Q: What chemical problem does this site pose for a binder?

A: The target is a HicB-like antitoxin of toxin-antitoxin system domain-containing protein, from Bacillota. Its site combines strand edges, a partly hydrophobic helix face and acidic side chains, so a binder has to cover greasy surface while satisfying nearby polar groups. All structures and binding outcomes here are predictions, with no measurements behind them.

Q: The target sequence is: MRKLTYLAVFEPTETGYSVYFPDLPGCVSYGEDYEEAQKQAAEALGLHVYGMEKDGDEIPIPSKVPQVDPKTASGYLVSPVTVFPDLVRNELDNRAVKTNLTIPAWLKELAEAQGVNYSKVFQAALMDYLGISQTPRQKP

The starting minibinder, 77 residues long, is: SREEEDRRRAREVAEEIAEALREILGEDSNLKIKEIFLRRDGDNVSAVVLLRDGDRKVQINLWFVKGRLKRFFVISR

Co-folded model of the target and the binder:
């Protein structure tokens, strides 16, 4: 099972901690305290790597020395965050959003009974509604 | 300024995503953007957008590459 560990920078803010991964541009998170920031960073890392792999991006090799952005607020902390990409993929392939979207149970059951990939349908509908292209999935 | 433009863009995209989420959650949802954290690296921008509706907490991560939204995630907190 693949295991990746990236260094995360936990930057104090007025309301908690902002988190970024020097090796993974665009992988960011936030928490109101250290415990929340660590949990949210791990989830953000998993989602970011999942998105990179689905997009066909190469996954950066983790650096052994953090390259902290000079603009980072003083009092920052650096901590390793570990992801198991195969476990994240298995979880997310069952649910495209980790959560919180509520639909009537009858609708979910109907979709599952017909073999509909419910998560992909919702993601595509949201992207279409928003007028956004996430990444070309296949070259035409 | 550039930061002000990045913040406006992130807010616009996050609000469109939030509106779609409110549609799924029902029109009684009051999901509102509370805070936006930005980080720019050259032509690329990442954002963490924090939203709340009472005790419900939602986070939207946005990744813009050369001005176009490349990826986003919605995370329940």
């Amino acid at each position: 099972m693949r295991k990746l560990t990236y260094l995360a920078v936990f930057e104090p803010t007025e309301t908690g901690y902002s988190v970024y991964f020097p090796d993974l541009p665009g992988c960011v998170s936030y928490g109101e305290d250290y415990e929340e920031a660590q949990k949210q960073a791990a989830e953000a890392l998993g989602l970011h790597v999942y998105g990179m792999e689905k997009d066909g991006d190469e996954i950066p090799i983790p650096s052994k020395v953090p390259q902290v952005d000079p603009k980072t607020a003083s009092g920052y902390l650096v901590s390793p965050v570990t992801v198991f990409p195969d476990l994240v993929r298995n979880e997310l392939d069952n649910r495209a959003v980790k959560t919180n979207l509520t639909i009537p149970a009858w609708l979910k059951e109907l979709a599952e009974a017909q073999g509909v990939n419910y998560s992909k349908v919702f993601q595509a509908a949201l992207m279409d509604y928003l007028g956004i292209s996430q990444t070309p999935r296949q070259k035409p | 300024s550039r930061e002000e433009e990045d913040r406006r863009r992130a807010r616009e995209v996050a609000e469109e995503i939030a509106e779609a989420l409110r549609e799924i959650l029902g029109e009684d949802s009051n999901l509102k953007i509370k805070e936006i954290f930005l980080r720019r690296d050259g032509d690329n921008v990442s954002a963490v957008v924090l939203l709340r509706d009472g005790d419900r907490k939602v986070q939207i991560n946005l990744w813009f590459v050369k001005g176009r939204l490349k990826r986003f995630f919605v995370i329940s907190r």

Beginning with that binder, what does p.Leu21Phe + p.Phe73Leu do?

A: Binder Leu21, in the helix, has no steady target contact, while Phe73, on the fourth strand, rests against target Leu47 and His48. The variant is a comparable predicted binder, so the starting design stays. The pose shifts, Phe21 makes no lasting contact, and Leu73 keeps only Leu47. A smaller hydrophobic group seems tolerable at 73.

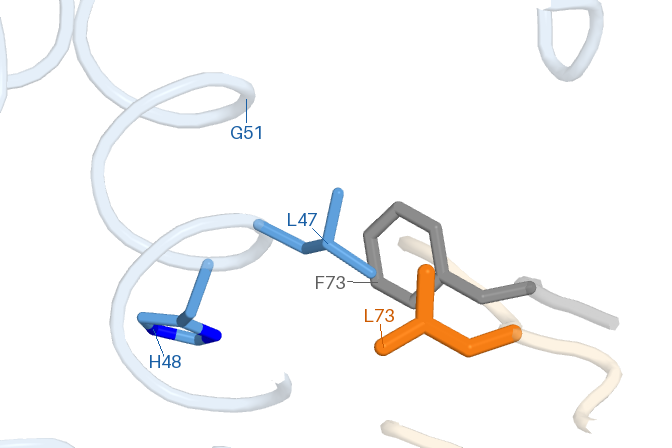
The p.Phe73Leu site near target Leu47, His48 and Gly51, with the old side chain gray, the new one orange and target residues blue. In every panel, a dashed line is a polar contact in that particular model; only those that persist from model to model count as bonds in the text.

Q: What about p.Arg39Gln + p.Arg71Tyr?

A: Arg39, on the first strand, lies against target Tyr20 and forms a salt bridge with Asp69. Arg71, on the fourth, touches target Gly51 and Met52, hydrogen-bonds to the Gly51 backbone, and pairs with Asp55 and Asp57. This variant is expected to be a weaker binder and is dropped. No reliable pose emerges. Removing two positive charges from an acidic surface is a plausible cause, though their shares cannot be separated.

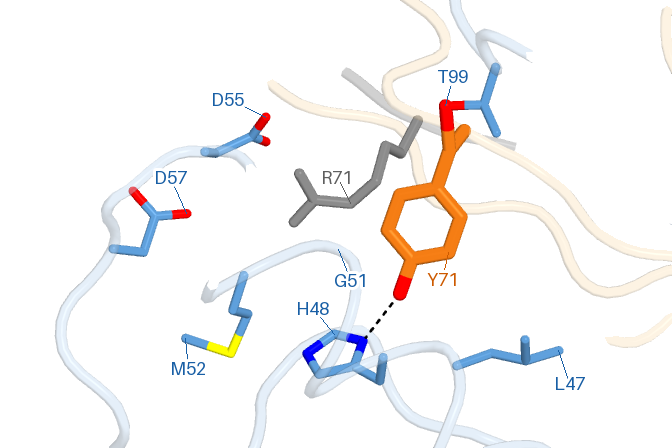
The p.Arg71Tyr site, with target Gly51, Met52, Asp55 and Asp57 among the residues shown.

Q: And p.Leu50Phe + p.Leu69Phe?

A: Leu50, on the second strand, meets target Tyr30, and Leu69, on the fourth, meets target Ile132. The result is a poorer predicted binder, also discarded. Its placement is too uncertain to read contacts from. Either rigid ring might crowd a space that suits leucine.

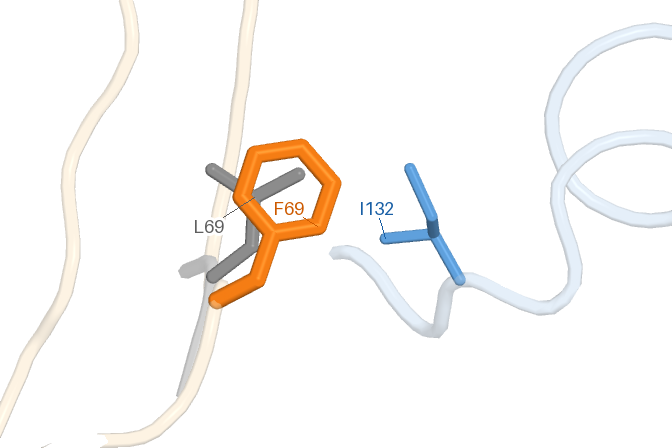
The p.Leu69Phe site near target Ile132, with the variant overlaid on the earlier pose.

Q: How does p.Asn61Leu fare?

A: Asn61, on the third strand, hydrogen-bonds to the backbone of target Val28. The variant is a better predicted binder and becomes the best design so far. Leu61 sits against target Ala44 and the pose shifts, bringing binder Val48 onto target Tyr30 and letting binder Gln59 hydrogen-bond to that residue's backbone. Hydrophobic packing on the helix, together with the new seating, apparently outweighs the original hydrogen bond.

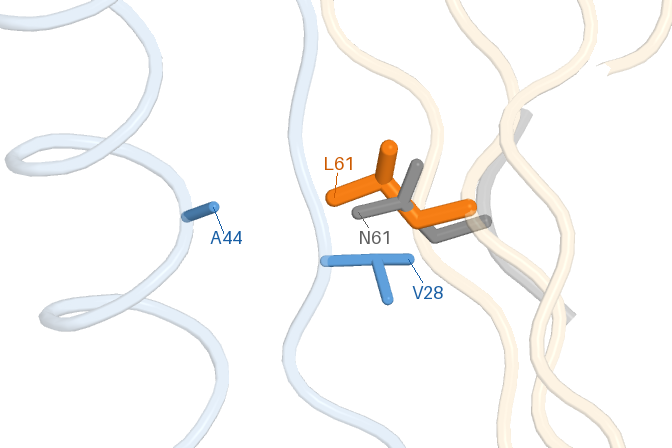
The p.Asn61Leu site beside target Val28 and Ala44.

Q: With Leu61 in place, what does p.Glu23Ala + p.Arg52Met do?

A: Glu23, in the helix, has no regular partner on the target; Arg52, on the second strand, forms a salt bridge with target Glu32. Predicted binding is about the same, and neither mutation is kept. The pose moves, and neither new residue holds a contact. The bridge may be dispensable because binder Lys57 also pairs with Glu32 in the starting design.

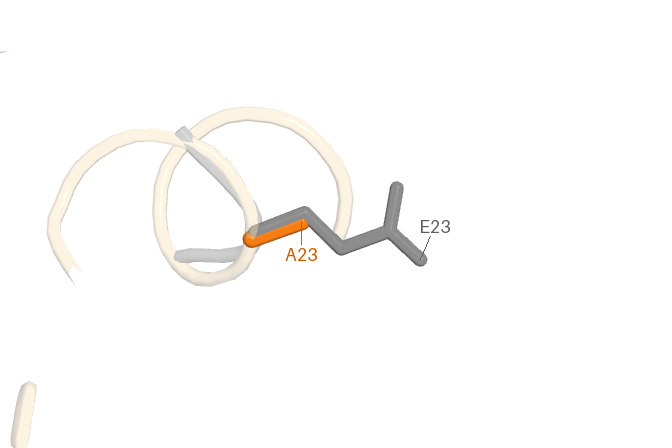
The p.Glu23Ala site, with the old binder overlaid on the new pose and no target residue close enough to draw.

Q: What happens with p.Ser46Ala + p.Arg52Asn?

A: Ser46, on the second strand, hydrogen-bonds to the backbone of target Gly26 and touches Val28, while Arg52 pairs with target Glu32. The variant is expected to be a similarly strong binder, so the best design so far stands. Ala46 nestles against Gly26 and Val28, and Asn52 has no steady partner. In a shifted pose, binder Asp41 gains target Pro25 while binder Val48 loses target Tyr30. Small size may matter more than the hydroxyl at 46.

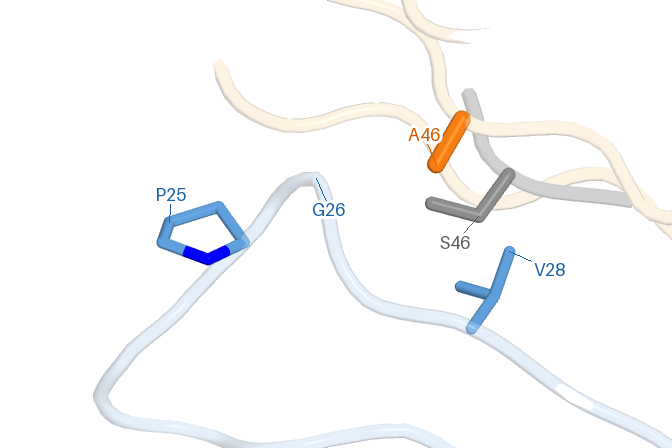
The p.Ser46Ala site beside target Pro25, Gly26 and Val28.

Q: What about p.Arg9Gln + p.Ile24Ser?

A: Both lie in the binder's helix. Ile24 touches target Leu101 in the starting design, but in the best design so far neither residue has a steady target contact. The variant is expected to be a stronger binder, and both mutations are carried forward. Gln9 and Ser24 make no lasting contacts either, so the interface does not explain the gain.

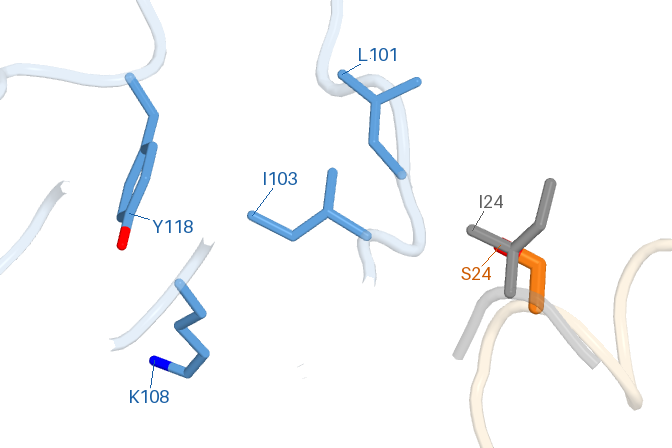
The p.Ile24Ser site, with target Leu101, Ile103, Lys108 and Tyr118.

Q: On that background, what does p.Asn44Gln do?

A: Asn44, on the second strand, rests on target Pro25. The mutation gives a poorer predicted binder and is left behind. Gln44 still touches Pro25, but elsewhere binder Glu35 loses its hydrogen bond to target Thr15. The longer side chain may disturb the fit, though the contacts offer no clear cause.

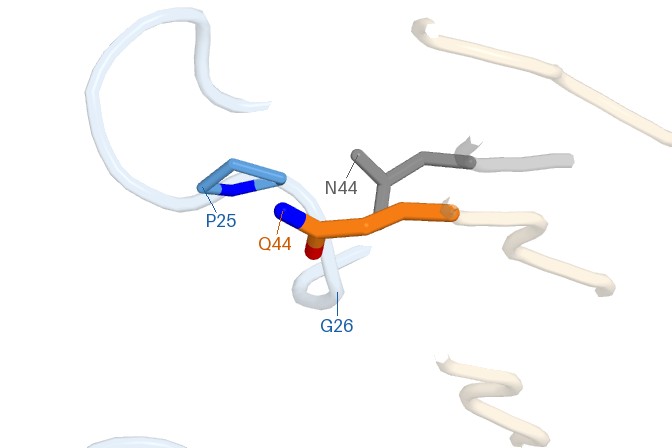
The p.Asn44Gln site beside target Pro25 and Gly26.

Q: And p.Leu50Met + p.Ile75Val?

A: Leu50 covers target Tyr30, and Ile75, on the fourth strand, touches target Glu43 and Leu47. This is an equivalent predicted binder, and it is not adopted. Met50 keeps Tyr30, perhaps because its flexible chain adapts, while the shorter Val75 reaches only Glu43. Binder Phe37 loses target Ser18, and the bond from binder Glu35 to target Thr15 disappears again, so that loss need not be costly.

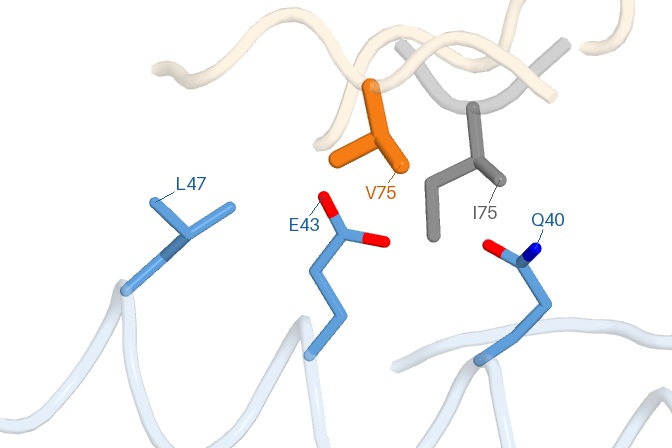
The p.Ile75Val site near target Gln40, Glu43 and Leu47.

Q: How does p.Phe64Tyr compare?

A: Phe64 lies on the third strand without a steady target contact. Predicted binding is essentially unchanged, and phenylalanine stays. Tyr64 makes no lasting contact either, so its hydroxyl presumably finds nothing on the target to bond with.

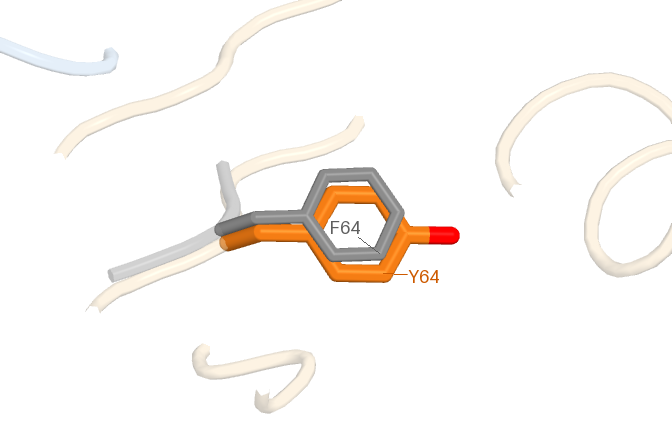
The p.Phe64Tyr site, with no target residue near enough to draw.

Q: What comes of p.Trp63Tyr + p.Phe73Arg?

A: Trp63, on the third strand, spans target Pro25, Gly26 and His48, and Phe73 covers target Leu47 and His48. The variant is a far poorer predicted binder and is rejected. Tyr63 keeps Pro25 and Gly26 but misses His48, Arg73 only grazes target Leu47 and Gly51, and binder Leu61 loses target Ala44. A smaller ring and a charge placed at a hydrophobic patch probably loosen the central packing, though neither mutation is tested alone.

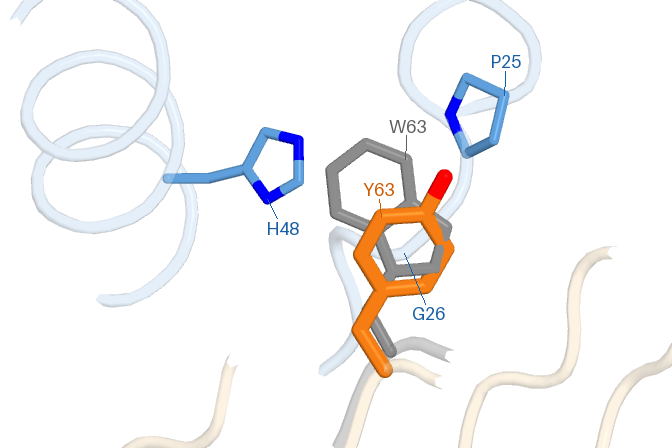
The p.Trp63Tyr site beside target Pro25, Gly26 and His48.

Q: What about p.Ser76Lys?

A: Ser76, on the fourth strand, has no consistent contact with the target. The variant is expected to be neither a stronger nor a weaker binder, so serine remains. Lys76 finds no steady partner, suggesting that extra positive charge does little without an acid in reach.

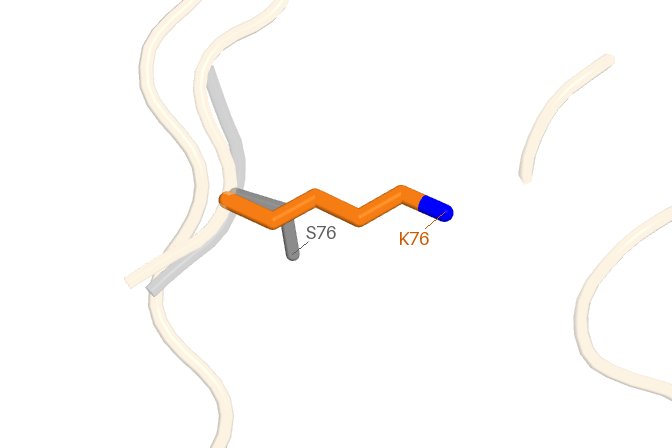
The p.Ser76Lys site, with no target residue within drawing range.

Q: And p.Ala47Ser + p.Trp63Tyr?

A: Binder Ala47, on the second strand, just brushes target Val28, while Trp63 lies across target Pro25, Gly26 and His48. Together the mutations make a poorer predicted binder and are set aside. Ser47 still only brushes Val28, Tyr63 again misses His48, and binder Phe37 loses target Ser18. Two setbacks with tyrosine suggest that tryptophan's larger ring matters, although each involves a second mutation.

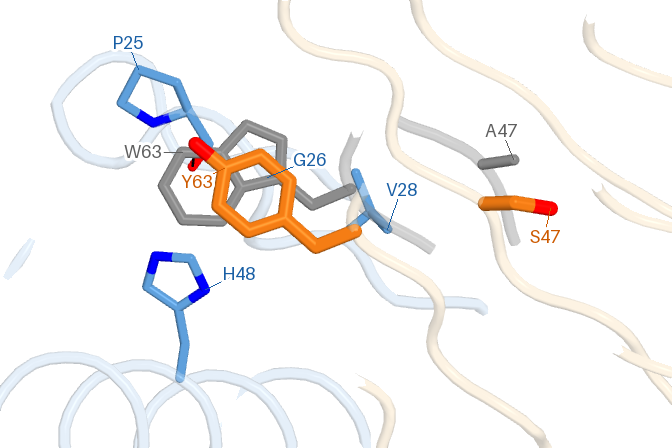
The p.Ala47Ser + p.Trp63Tyr sites near target Pro25, Gly26, Val28 and His48.

Q: What does p.Lys70Gln do?

A: Lys70, on the fourth strand, forms a salt bridge with target Asp57. The variant is expected to be a weaker binder, so lysine is retained. Gln70 holds no steady contact. As the only mutation, it points fairly directly to the value of a positive charge beside this aspartate.

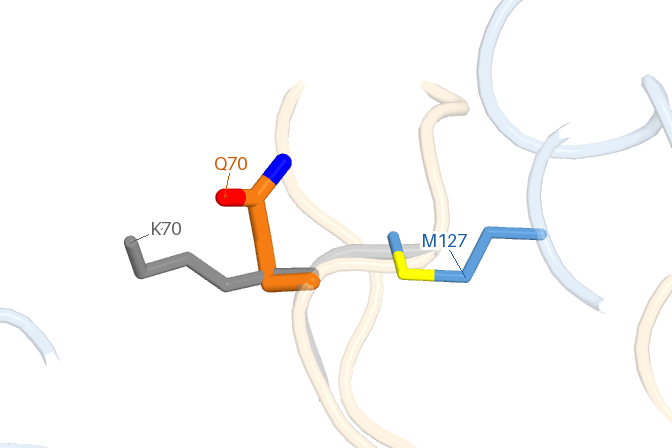
The p.Lys70Gln site near target Met127, with the old binder overlaid on the new pose.

Q: How about p.Leu61Val + p.Arg71Tyr?

A: Leu61 sits on target Ala44. Arg71 engages target Gly51 and Met52 and bridges to Asp55 and Asp57. This is a poorer predicted binder, and the best design so far is unchanged. Val61 only skims target Gly26 and Val28, and Tyr71 keeps none of the arginine's contacts. Valine is probably too short to reach the helix and tyrosine cannot replace the charge; either could account for the decline.

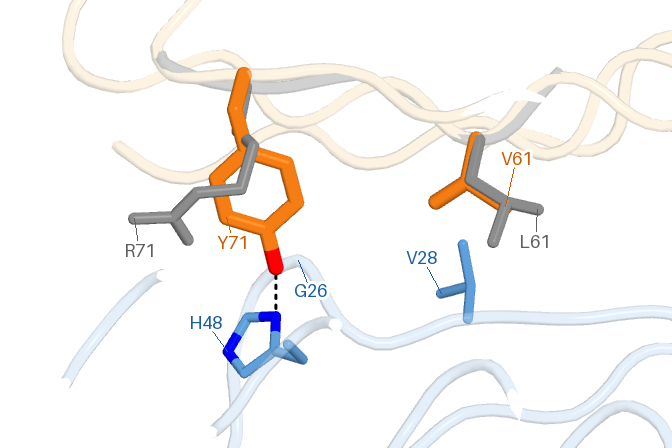
The p.Leu61Val + p.Arg71Tyr sites near target Gly26, Val28 and His48, with the old binder overlaid on the new pose.

Q: What happens with p.Glu5Arg + p.Ile75Met?

A: Glu5, in the helix, has no steady target contact, and Ile75 touches target Glu43 and Leu47. The variant is a far better predicted binder and becomes the best design so far. Arg5 makes no lasting contact, but Met75 stretches across target Gln40, Glu43, Ala44 and Leu47. Binder Gln59 and the backbone of binder Ser76 gain hydrogen bonds to Gln40, and binder Arg77 settles on target Tyr30, although binder Phe37 loses target Ser18. Methionine's longer, flexible chain plausibly fits this helix face better, but Arg5 could contribute through overall charge.

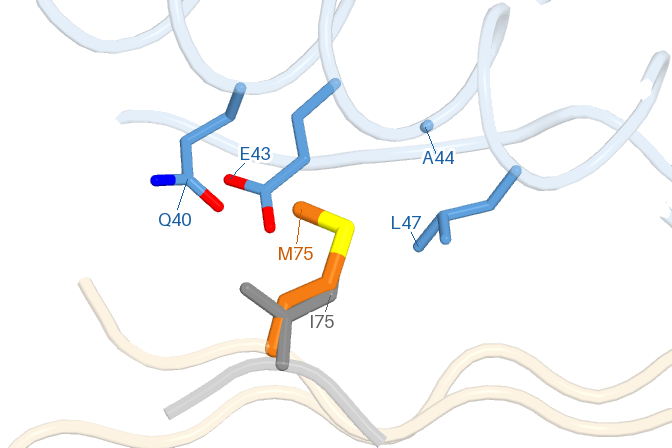
The p.Ile75Met site beside target Gln40, Glu43, Ala44 and Leu47.

Q: Which design is best overall?

A: That last variant, carrying p.Glu5Arg + p.Arg9Gln + p.Ile24Ser + p.Asn61Leu + p.Ile75Met. It is expected to be a much stronger binder than the starting design, and its interface is confidently modelled.

Its sequence is: SREERDRRQAREVAEEIAEALRESLGEDSNLKIKEIFLRRDGDNVSAVVLLRDGDRKVQILLWFVKGRLKRFFVMSR

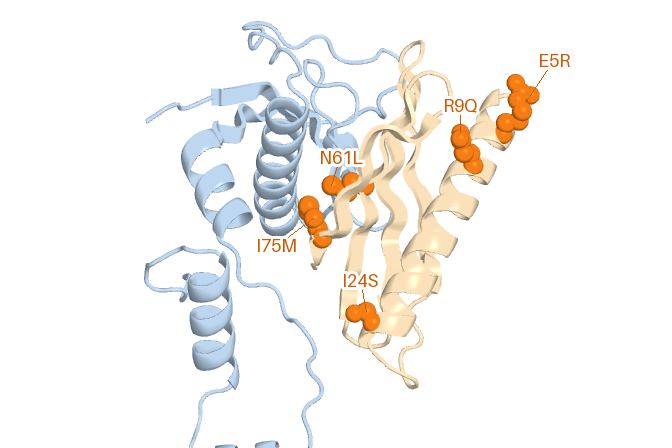
The whole final complex, with the target pale blue, the binder pale orange and side chains that differ from the start as orange spheres.

Q: So what does this target want from a binder?

A: The predictions favor hydrophobic side chains with enough reach for the target helix: leucine at 61 against Ala44, methionine at 75 along Gln40 to Leu47, tryptophan at 63 between Pro25 and His48, and phenylalanine or leucine at 73 on Leu47. Binder Phe37 and a leucine or methionine at 50 cover target Tyr30, while position 46 accepts serine or alanine.

Around that core, they favor positive charges placed against acids: binder Lys70 at target Asp57 and, less directly tested, binder Arg71 at target Asp55 and Asp57 and binder Arg39 at target Glu11 and Asp69. Binder Arg52 appears replaceable.

They disfavor glutamine at 44 or 70. On the evidence of paired mutations only, they also argue against shrinking 61 or 63, placing arginine at 73, removing the charge at 39 or 71, and putting phenylalanine at both 50 and 69.